# Nanobody design against a Bacillota cation transporter

Target, a cation transporter from Bacillota (possibly a single domain of it): MIKKFRLEGLDCANCASKIENAIRKVEIIDSVTVDFMAAKLVIEAEESEIEEAIEISKGIIKKLEPEIVVKKR

Starting nanobody, numbered sequentially along the chain: QVQLVESGGGSAQPGGSLRLSCAVSGSFDSIFYAGWFRQAPGKQRELVARISSILGTTNYADSVKGRFTISRDNGWNTVYLQSNSLKPEDSAVYYCNVQVFDLRIGEPADYWGQGTQVTVSS

Co-folded model of the target and the binder:
Amino acid sequence: MIKKFRLEGLDCANCASKIENAIRKVEIIDSVTVDFMAAKLVIEAEESEIEEAIEISKGIIKKLEPEIVVKKR
Amino acid sequence: QVQLVESGGGSAQPGGSLRLSCAVSGSFDSIFYAGWFRQAPGKQRELVARISSILGTTNYADSVKGRFTISRDNGWNTVYLQSNSLKPEDSAVYYCNVQVFDLRIGEPADYWGQGTQVTVSS
Repeated sequence: MIKKFRLEGLDCANCASKIENAIRKVEIIDSVTVDFMAAKLVIEAEESEIEEAIEISKGIIKKLEPEIVVKKR
Repeated sequence: QVQLVESGGGSAQPGGSLRLSCAVSGSFDSIFYAGWFRQAPGKQRELVARISSILGTTNYADSVKGRFTISRDNGWNTVYLQSNSLKPEDSAVYYCNVQVFDLRIGEPADYWGQGTQVTVSS
């Protein structure tokens, strides 16, 4: 299952890469993309795990770049 | 660093029960998952049970559904595996695993215990 979000406040490519790499290390996440130019987060996980994957990803973003706001598309 | 110490392994008769415990200590920000894996000689390590911290979602291997229950205390200091209706094919080394946000490296990390042997007589 794939879920897409907008990252308001994402203003550097290195920040996008840092977030993407950290989220990719989460076991239940099958794939992740943070697109700096589109300010977009894409998460793929199993249907039974997707809600936990989203909440963990939001927590990582808050720890790494607290000014970023995660919005539903 | 995070340290995991398993206990509660040992020998059981078929149909018996064992309760495995995993003591979690160390420096970390938050736990994402805690789980139990097992590995029999010559086999790949396989997931037995996992519990998530935020939503409390549990996942079990098909081979243990209805027989094993994963749980934890309120503080996530200890993770348990209640193993009922044991079968000889449950014999393995059981490993506790957690995934945490590691404050020292600023990213998620997995930690493993050293394992505890479970032997179910045939």

All structures and outcomes here were computed, and no affinity was measured.

## 1. S30I and G56N

The binder's Ser30, in CDR1, only grazed target Lys63, and Gly56, in CDR2, had no steady contact. Predicted affinity fell with this pair, so the starting design remained the template, the design on which changes were made. The candidate had no reliable pose. The old contacts did not explain this, though replacing a flexible glycine can strain a loop.

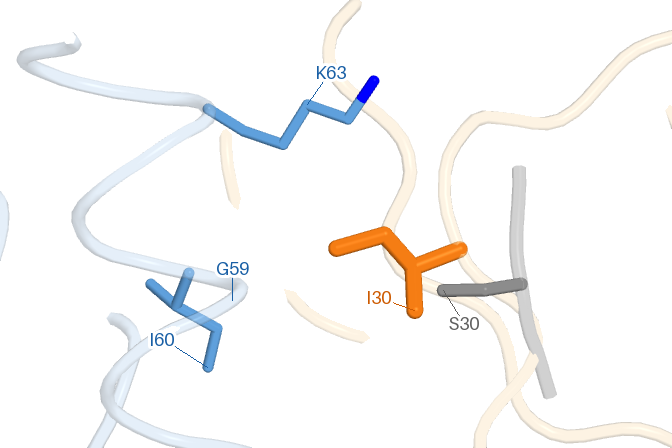
S30I near target Gly59, Ile60 and Lys63, with the old side chain gray, the new one orange and target residues blue. In every panel, a dashed line is a polar contact in that particular model; the text counts only contacts that most of the models share.

## 2. F101Y and P108D

In the binder's CDR3, Phe101 lay against target Ile60 and Lys63, and Pro108 against target Ala22, Lys25 and Val26. The changes were predicted to be deleterious and were dropped. No dependable complex emerged. Both added polarity to largely nonpolar contacts, which may have been the cost.

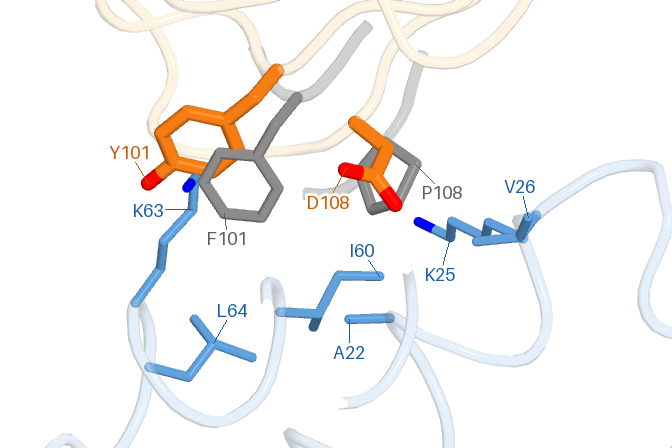
P108D and F101Y laid onto the earlier pose, beside target Ala22, Lys25, Val26, Ile60 and Lys63.

## 3. R50N and S52Y

The binder's Arg50, in CDR2, formed salt bridges with target Glu27 and Glu49, while Ser52 touched and hydrogen-bonded to target Glu52. The pair was predicted to be neutral, and the template stayed.

Asn50 made no lasting contact, but Tyr52 rested on target Ile28 and Glu52. Binder Gly56 and Thr57 gained hydrogen bonds to that glutamate, and binder Asp110 no longer sat close to the like-charged target Glu27. These gains may have offset the lost salt bridges.

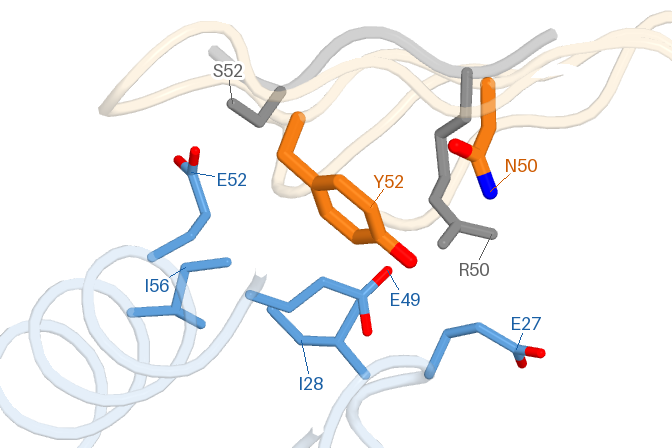
S52Y and R50N with target Glu27, Ile28, Glu49 and Glu52.

## 4. I54N and L103D

Binder Ile54, in CDR2, made a backbone hydrogen bond with target Glu52 and packed against Glu52, Glu55 and Ile56. Leu103, in CDR3, had no steady partner. Predicted affinity rose, and this candidate became the template.

Asn54 kept the backbone bond and added a side-chain bond to target Glu52, though it left Ile56. Asp103 brushed target Lys63, and binder Arg50 settled against target Ile28. The extra bond or the acid near a lysine could have helped, but neither was tested alone.

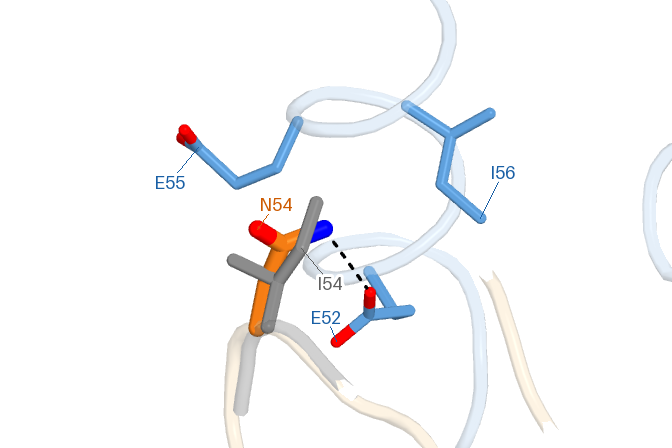
I54N beside target Glu52, Glu55 and Ile56.

## 5. D29S, F32L and Y33P

All three positions lay in the binder's CDR1. Asp29 formed a salt bridge with target Lys63, and Phe32 covered target Val26, Ile56 and Ile60. Tyr33 hydrogen-bonded to the backbone of target Glu27 and leaned on Ile28 and Ile56.

Predicted affinity fell sharply, and the candidate, which had no trustworthy pose, was discarded. Proline may have distorted the loop's end, or too many contacts may have been disturbed at once.

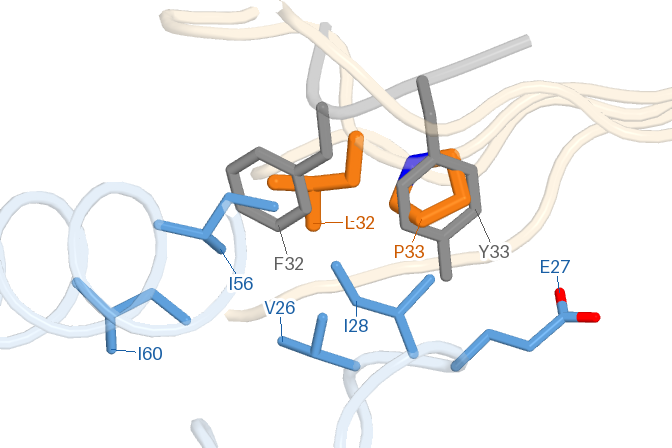
Y33P and F32L with target Val26, Glu27, Ile28, Ile56 and Ile60.

## 6. F32W and L55K

Binder Phe32 sat on the hydrophobic patch of target Val26, Ile56 and Ile60. Leu55, in CDR2, lay along target Glu51 and Glu52, with a backbone hydrogen bond to the latter. This pair was predicted to be strongly deleterious and was not kept.

The binder could not be placed with confidence. Tryptophan may have been too bulky for the patch, or lysine a poor substitute for leucine's packing despite the nearby acids.

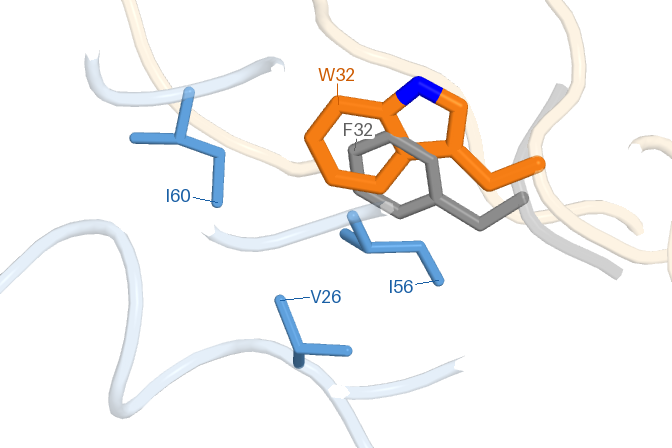
F32W at target Val26, Ile56 and Ile60.

## 7. L55M and D103T

Binder Leu55 rested on target Glu51 and Glu52, while Asp103 only skimmed target Lys63. Predicted affinity held about level, leaving the template in place.

Met55 reproduced leucine's packing and backbone bond, suggesting that another nonpolar chain could serve here. Thr103 had no steady contact. Binder Tyr33 came off target Ile56, and binder Arg50 off target Ile28, at no evident net cost.

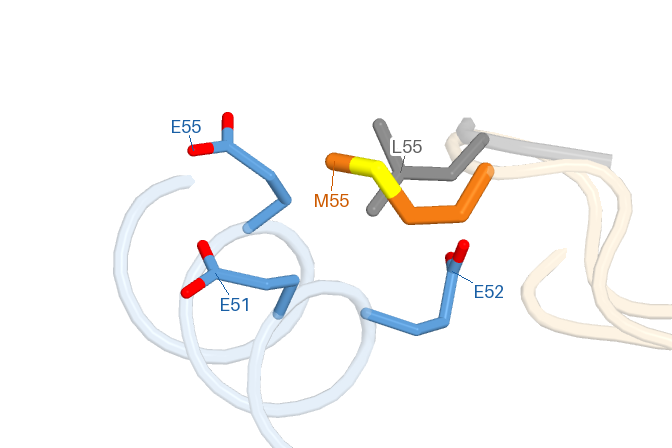
L55M alongside target Glu51, Glu52 and Glu55.

## 8. F101L, E107R and P108D

In the binder's CDR3, Phe101 contacted target Ile60 and Lys63, Glu107 formed a salt bridge with target Lys25, and Pro108 sat on target Ala22, Lys25 and Val26. A steep fall in predicted affinity followed, and the changes were dropped.

No reliable pose was found. Arg107 would have faced a like charge in target Lys25, while the other changes removed rings that packed on the target. Any of these could have contributed.

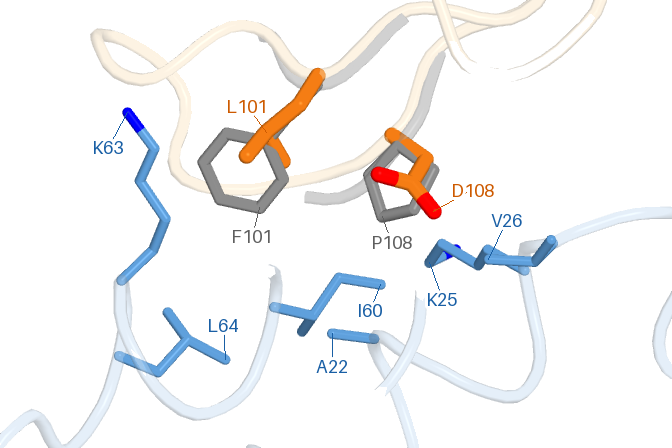
P108D and F101L laid onto the earlier pose, with target Ala22, Lys25, Val26, Ile60 and Lys63.

## 9. S52G and D110N

The binder's Ser52 hydrogen-bonded to target Glu52, and its Asp110, in CDR3, lay close to the negative charge of target Glu27. The pair was predicted to be beneficial and entered the template.

Asn110 hydrogen-bonded to target Glu27. Gly52 hardly reached target Glu52, but binder Ser53 gained a backbone bond to it. Relief of charge repulsion was a plausible cause, although the glycine may also have let CDR2 settle differently.

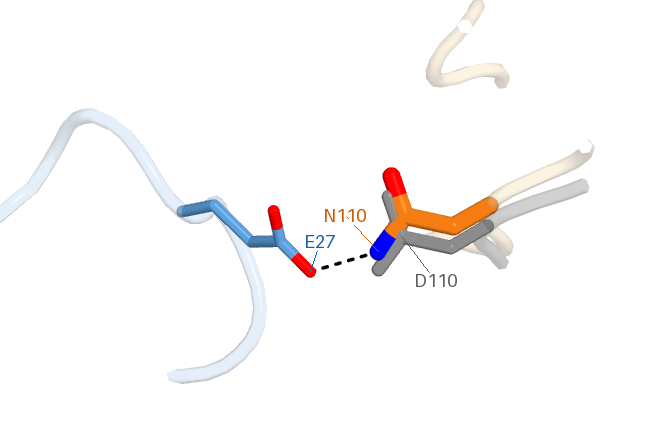
D110N next to target Glu27.

## 10. Y33T

Binder Tyr33 hydrogen-bonded to the backbone of target Glu27 and packed against Ile28 and Ile56. With this single change, predicted affinity rose, and Thr33 was carried forward.

The threonine only grazed the two isoleucines. However, binder Arg50 gained a salt bridge with target Glu27, and binder Thr57 gained backbone and side-chain hydrogen bonds to target Glu52. Bonds from binder Asn59 to target Ser48 and from binder Asn110 to target Glu27 disappeared. Removing the large ring probably allowed CDR2 to seat better.

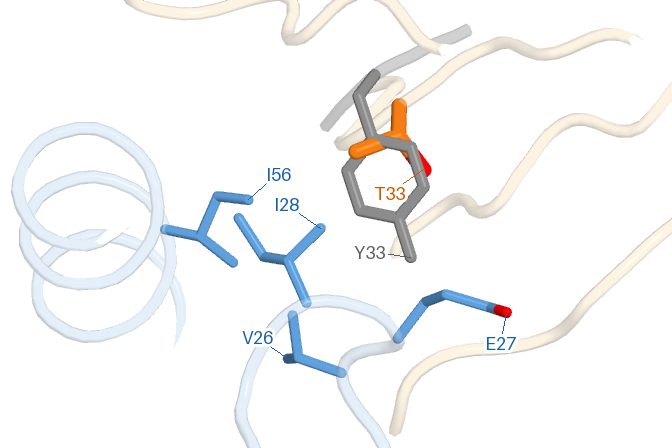
Y33T with target Val26, Glu27, Ile28 and Ile56.

## 11. T57N and P108Q

Binder Thr57, in CDR2, touched target Glu52 and bonded to it through both backbone and side chain. Pro108 lay on target Ala22 and Lys25. The candidate's predicted affinity fell a long way, so the template was retained.

There was no credible pose to inspect. Asparagine may not have matched threonine's bonding geometry, and glutamine would have loosened a loop that proline held rigid.

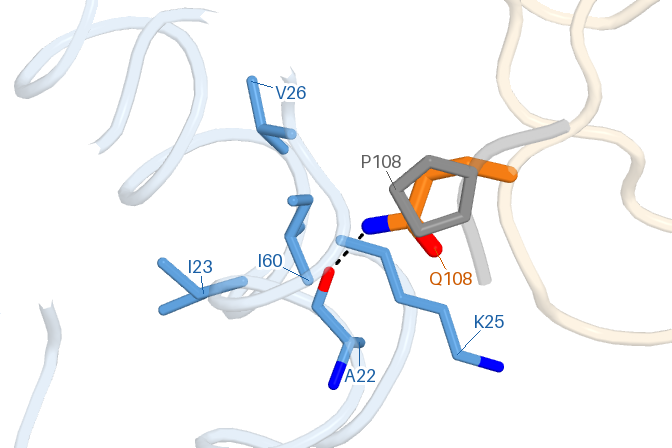
P108Q near target Ala22, Lys25 and Val26.

## 12. L55D and P108L

The binder's Leu55 now spanned target Glu51, Glu52 and Glu55, and Pro108 still rested on target Ala22 and Lys25. Together the changes were predicted to be highly deleterious, and neither was kept.

The pose was again uncertain. Asp55 would have put a negative charge among glutamates, a likely source of repulsion. Leu108 stayed nonpolar but lacked proline's backbone constraint.

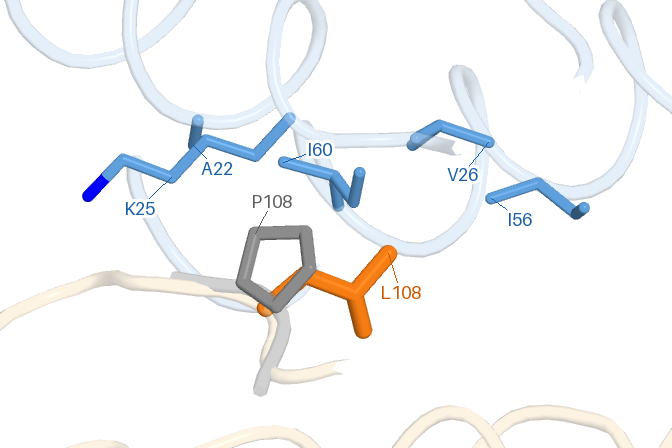
P108L near target Ala22, Lys25 and Val26.

## 13. F32R, S53R and F101T

Binder Phe32 covered target Val26, Ile56 and Ile60, while Ser53, in CDR2, made a backbone bond to target Glu52. Phe101 lay against target Ile60, Lys63 and Leu64. Predicted affinity fell heavily, and the candidate was set aside.

It yielded no dependable complex. Replacing both phenylalanines with charged or polar residues probably left the hydrophobic surface around target Ile60 poorly covered. The role of Arg53 could not be separated.

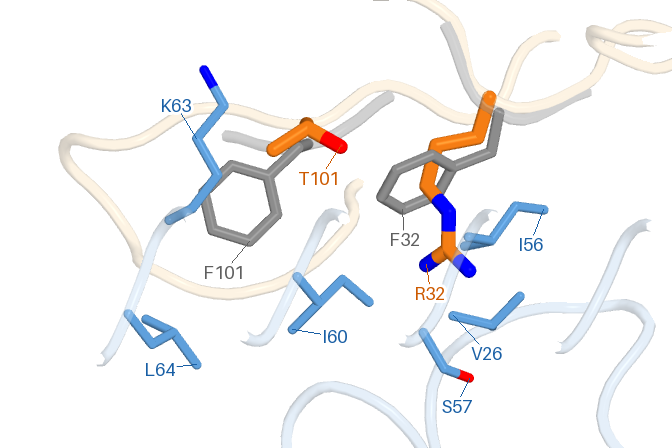
F32R and F101T laid onto the earlier pose, with target Val26, Ile56, Ile60, Lys63 and Leu64.

## 14. F32L and S53A

Here too, binder Phe32 sat on target Val26, Ile56 and Ile60, and Ser53 bonded through its backbone to target Glu52. This combination was predicted to be beneficial and became the template.

Leu32 packed only against target Ile56, and Ala53 barely met target Glu52. Binder Thr33 reached target Glu27, binder Asn54 reached target Ile56, and binder Gly56 gained a backbone bond to target Glu52. The Asp29 salt bridge to target Lys63 and the Asn54 side-chain bond to target Glu52 were lost.

A smaller residue at position 32 may have let the loops resettle. The result also suggested that F32L alone had not caused the fall in candidate 5.

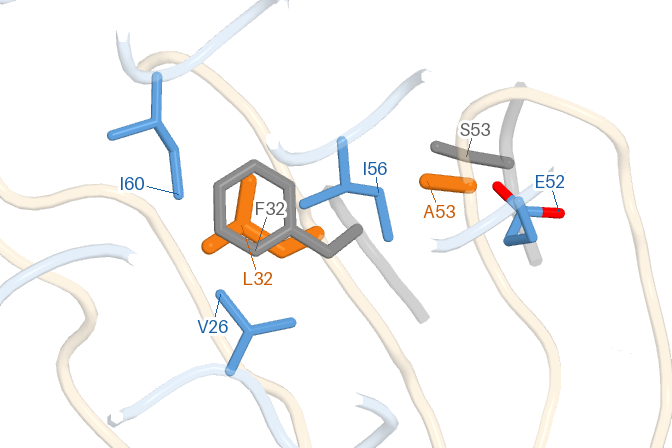
F32L and S53A with target Val26, Glu52, Ile56 and Ile60.

## 15. I31L

Binder Ile31, in CDR1, had no steady contact with the target. The change was predicted to be neutral and was not adopted. Leu31 made no lasting contact either, as might be expected of a conservative swap off the interface, although binder Leu32 slipped off target Ile56.

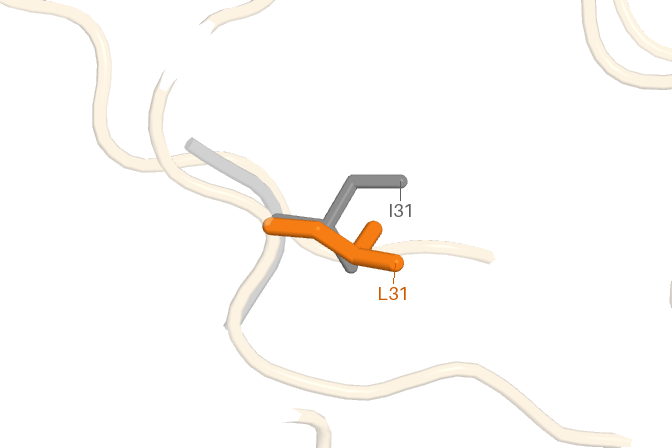
I31L, with no target residue close enough to be drawn.

## 16. F28V, I31L and N54I

Neither Phe28 nor Ile31, in the binder's CDR1, touched the target consistently. Asn54 made a backbone bond to target Glu52 and packed on Glu55 and Ile56. Predicted affinity rose, and all three changes were kept.

Val28 and Leu31 also made no steady contact. The restored Ile54 retained the backbone bond and the packing on target Glu55, but both it and binder Leu32 came away from target Ile56. The contacts did not explain the gain. I31L alone had been neutral, which pointed toward the other changes or the combination.

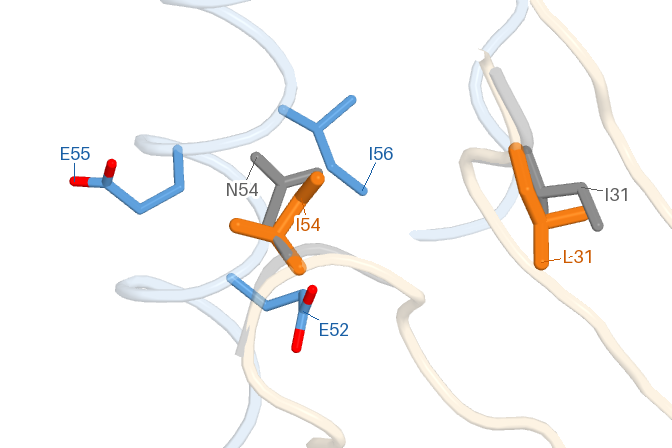
N54I and I31L, with target Glu52, Glu55 and Ile56.

## The resulting design

Candidate 16 was the best overall, with a confidently modelled interface and a predicted affinity far above the start. It carried F28V, I31L, F32L, Y33T, S52G, S53A, L103D and D110N.

Final sequence: QVQLVESGGGSAQPGGSLRLSCAVSGSVDSLLTAGWFRQAPGKQRELVARIGAILGTTNYADSVKGRFTISRDNGWNTVYLQSNSLKPEDSAVYYCNVQVFDDRIGEPANYWGQGTQVTVSS

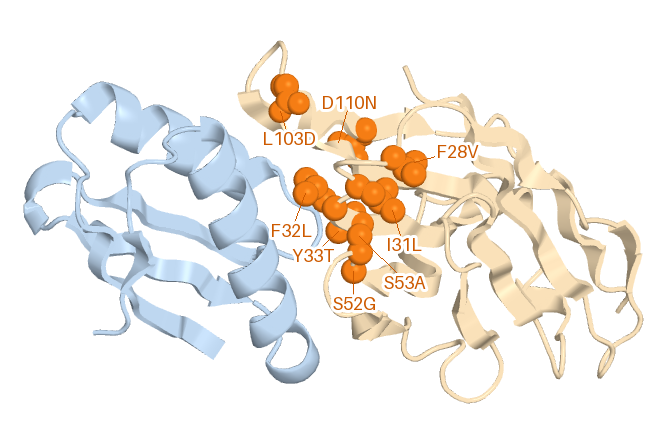
The final complex, with the target pale blue, the binder pale orange and side chains that differ from the start as orange spheres.

## What this target wants from a binder

The predictions favored a CDR2 that cradled the target's acidic helix. Binder positions 54 to 57 made backbone hydrogen bonds to target Glu52, and Thr57 added a side-chain bond. Position 55 suited leucine or methionine, and position 54 accepted isoleucine or asparagine. Binder Asn59 bonded to target Glu49, and Arg50 paired with target Glu27 and Glu49, though its loss was tolerated alongside S52Y.

In CDR3, the models favored keeping Phe101 on target Ile60, Lys63 and Leu64, and Pro108 on target Ala22 and Lys25. Acids complemented the target's lysines, with Asp103 at Lys63 and Glu107 at Lys25, while binder Gln99 bonded to the backbone of target Lys25 and Glu27. A smaller residue was favored at binder position 33 and, in paired changes, so were leucine at 32 and a neutral residue at 110.

The predictions argued against like charges near the target's glutamates or Lys25, charge at binder position 55, tryptophan or arginine at 32, proline at 33, and replacing Phe101 or Pro108. These cautions all came from combined changes, so each substitution's share remained uncertain.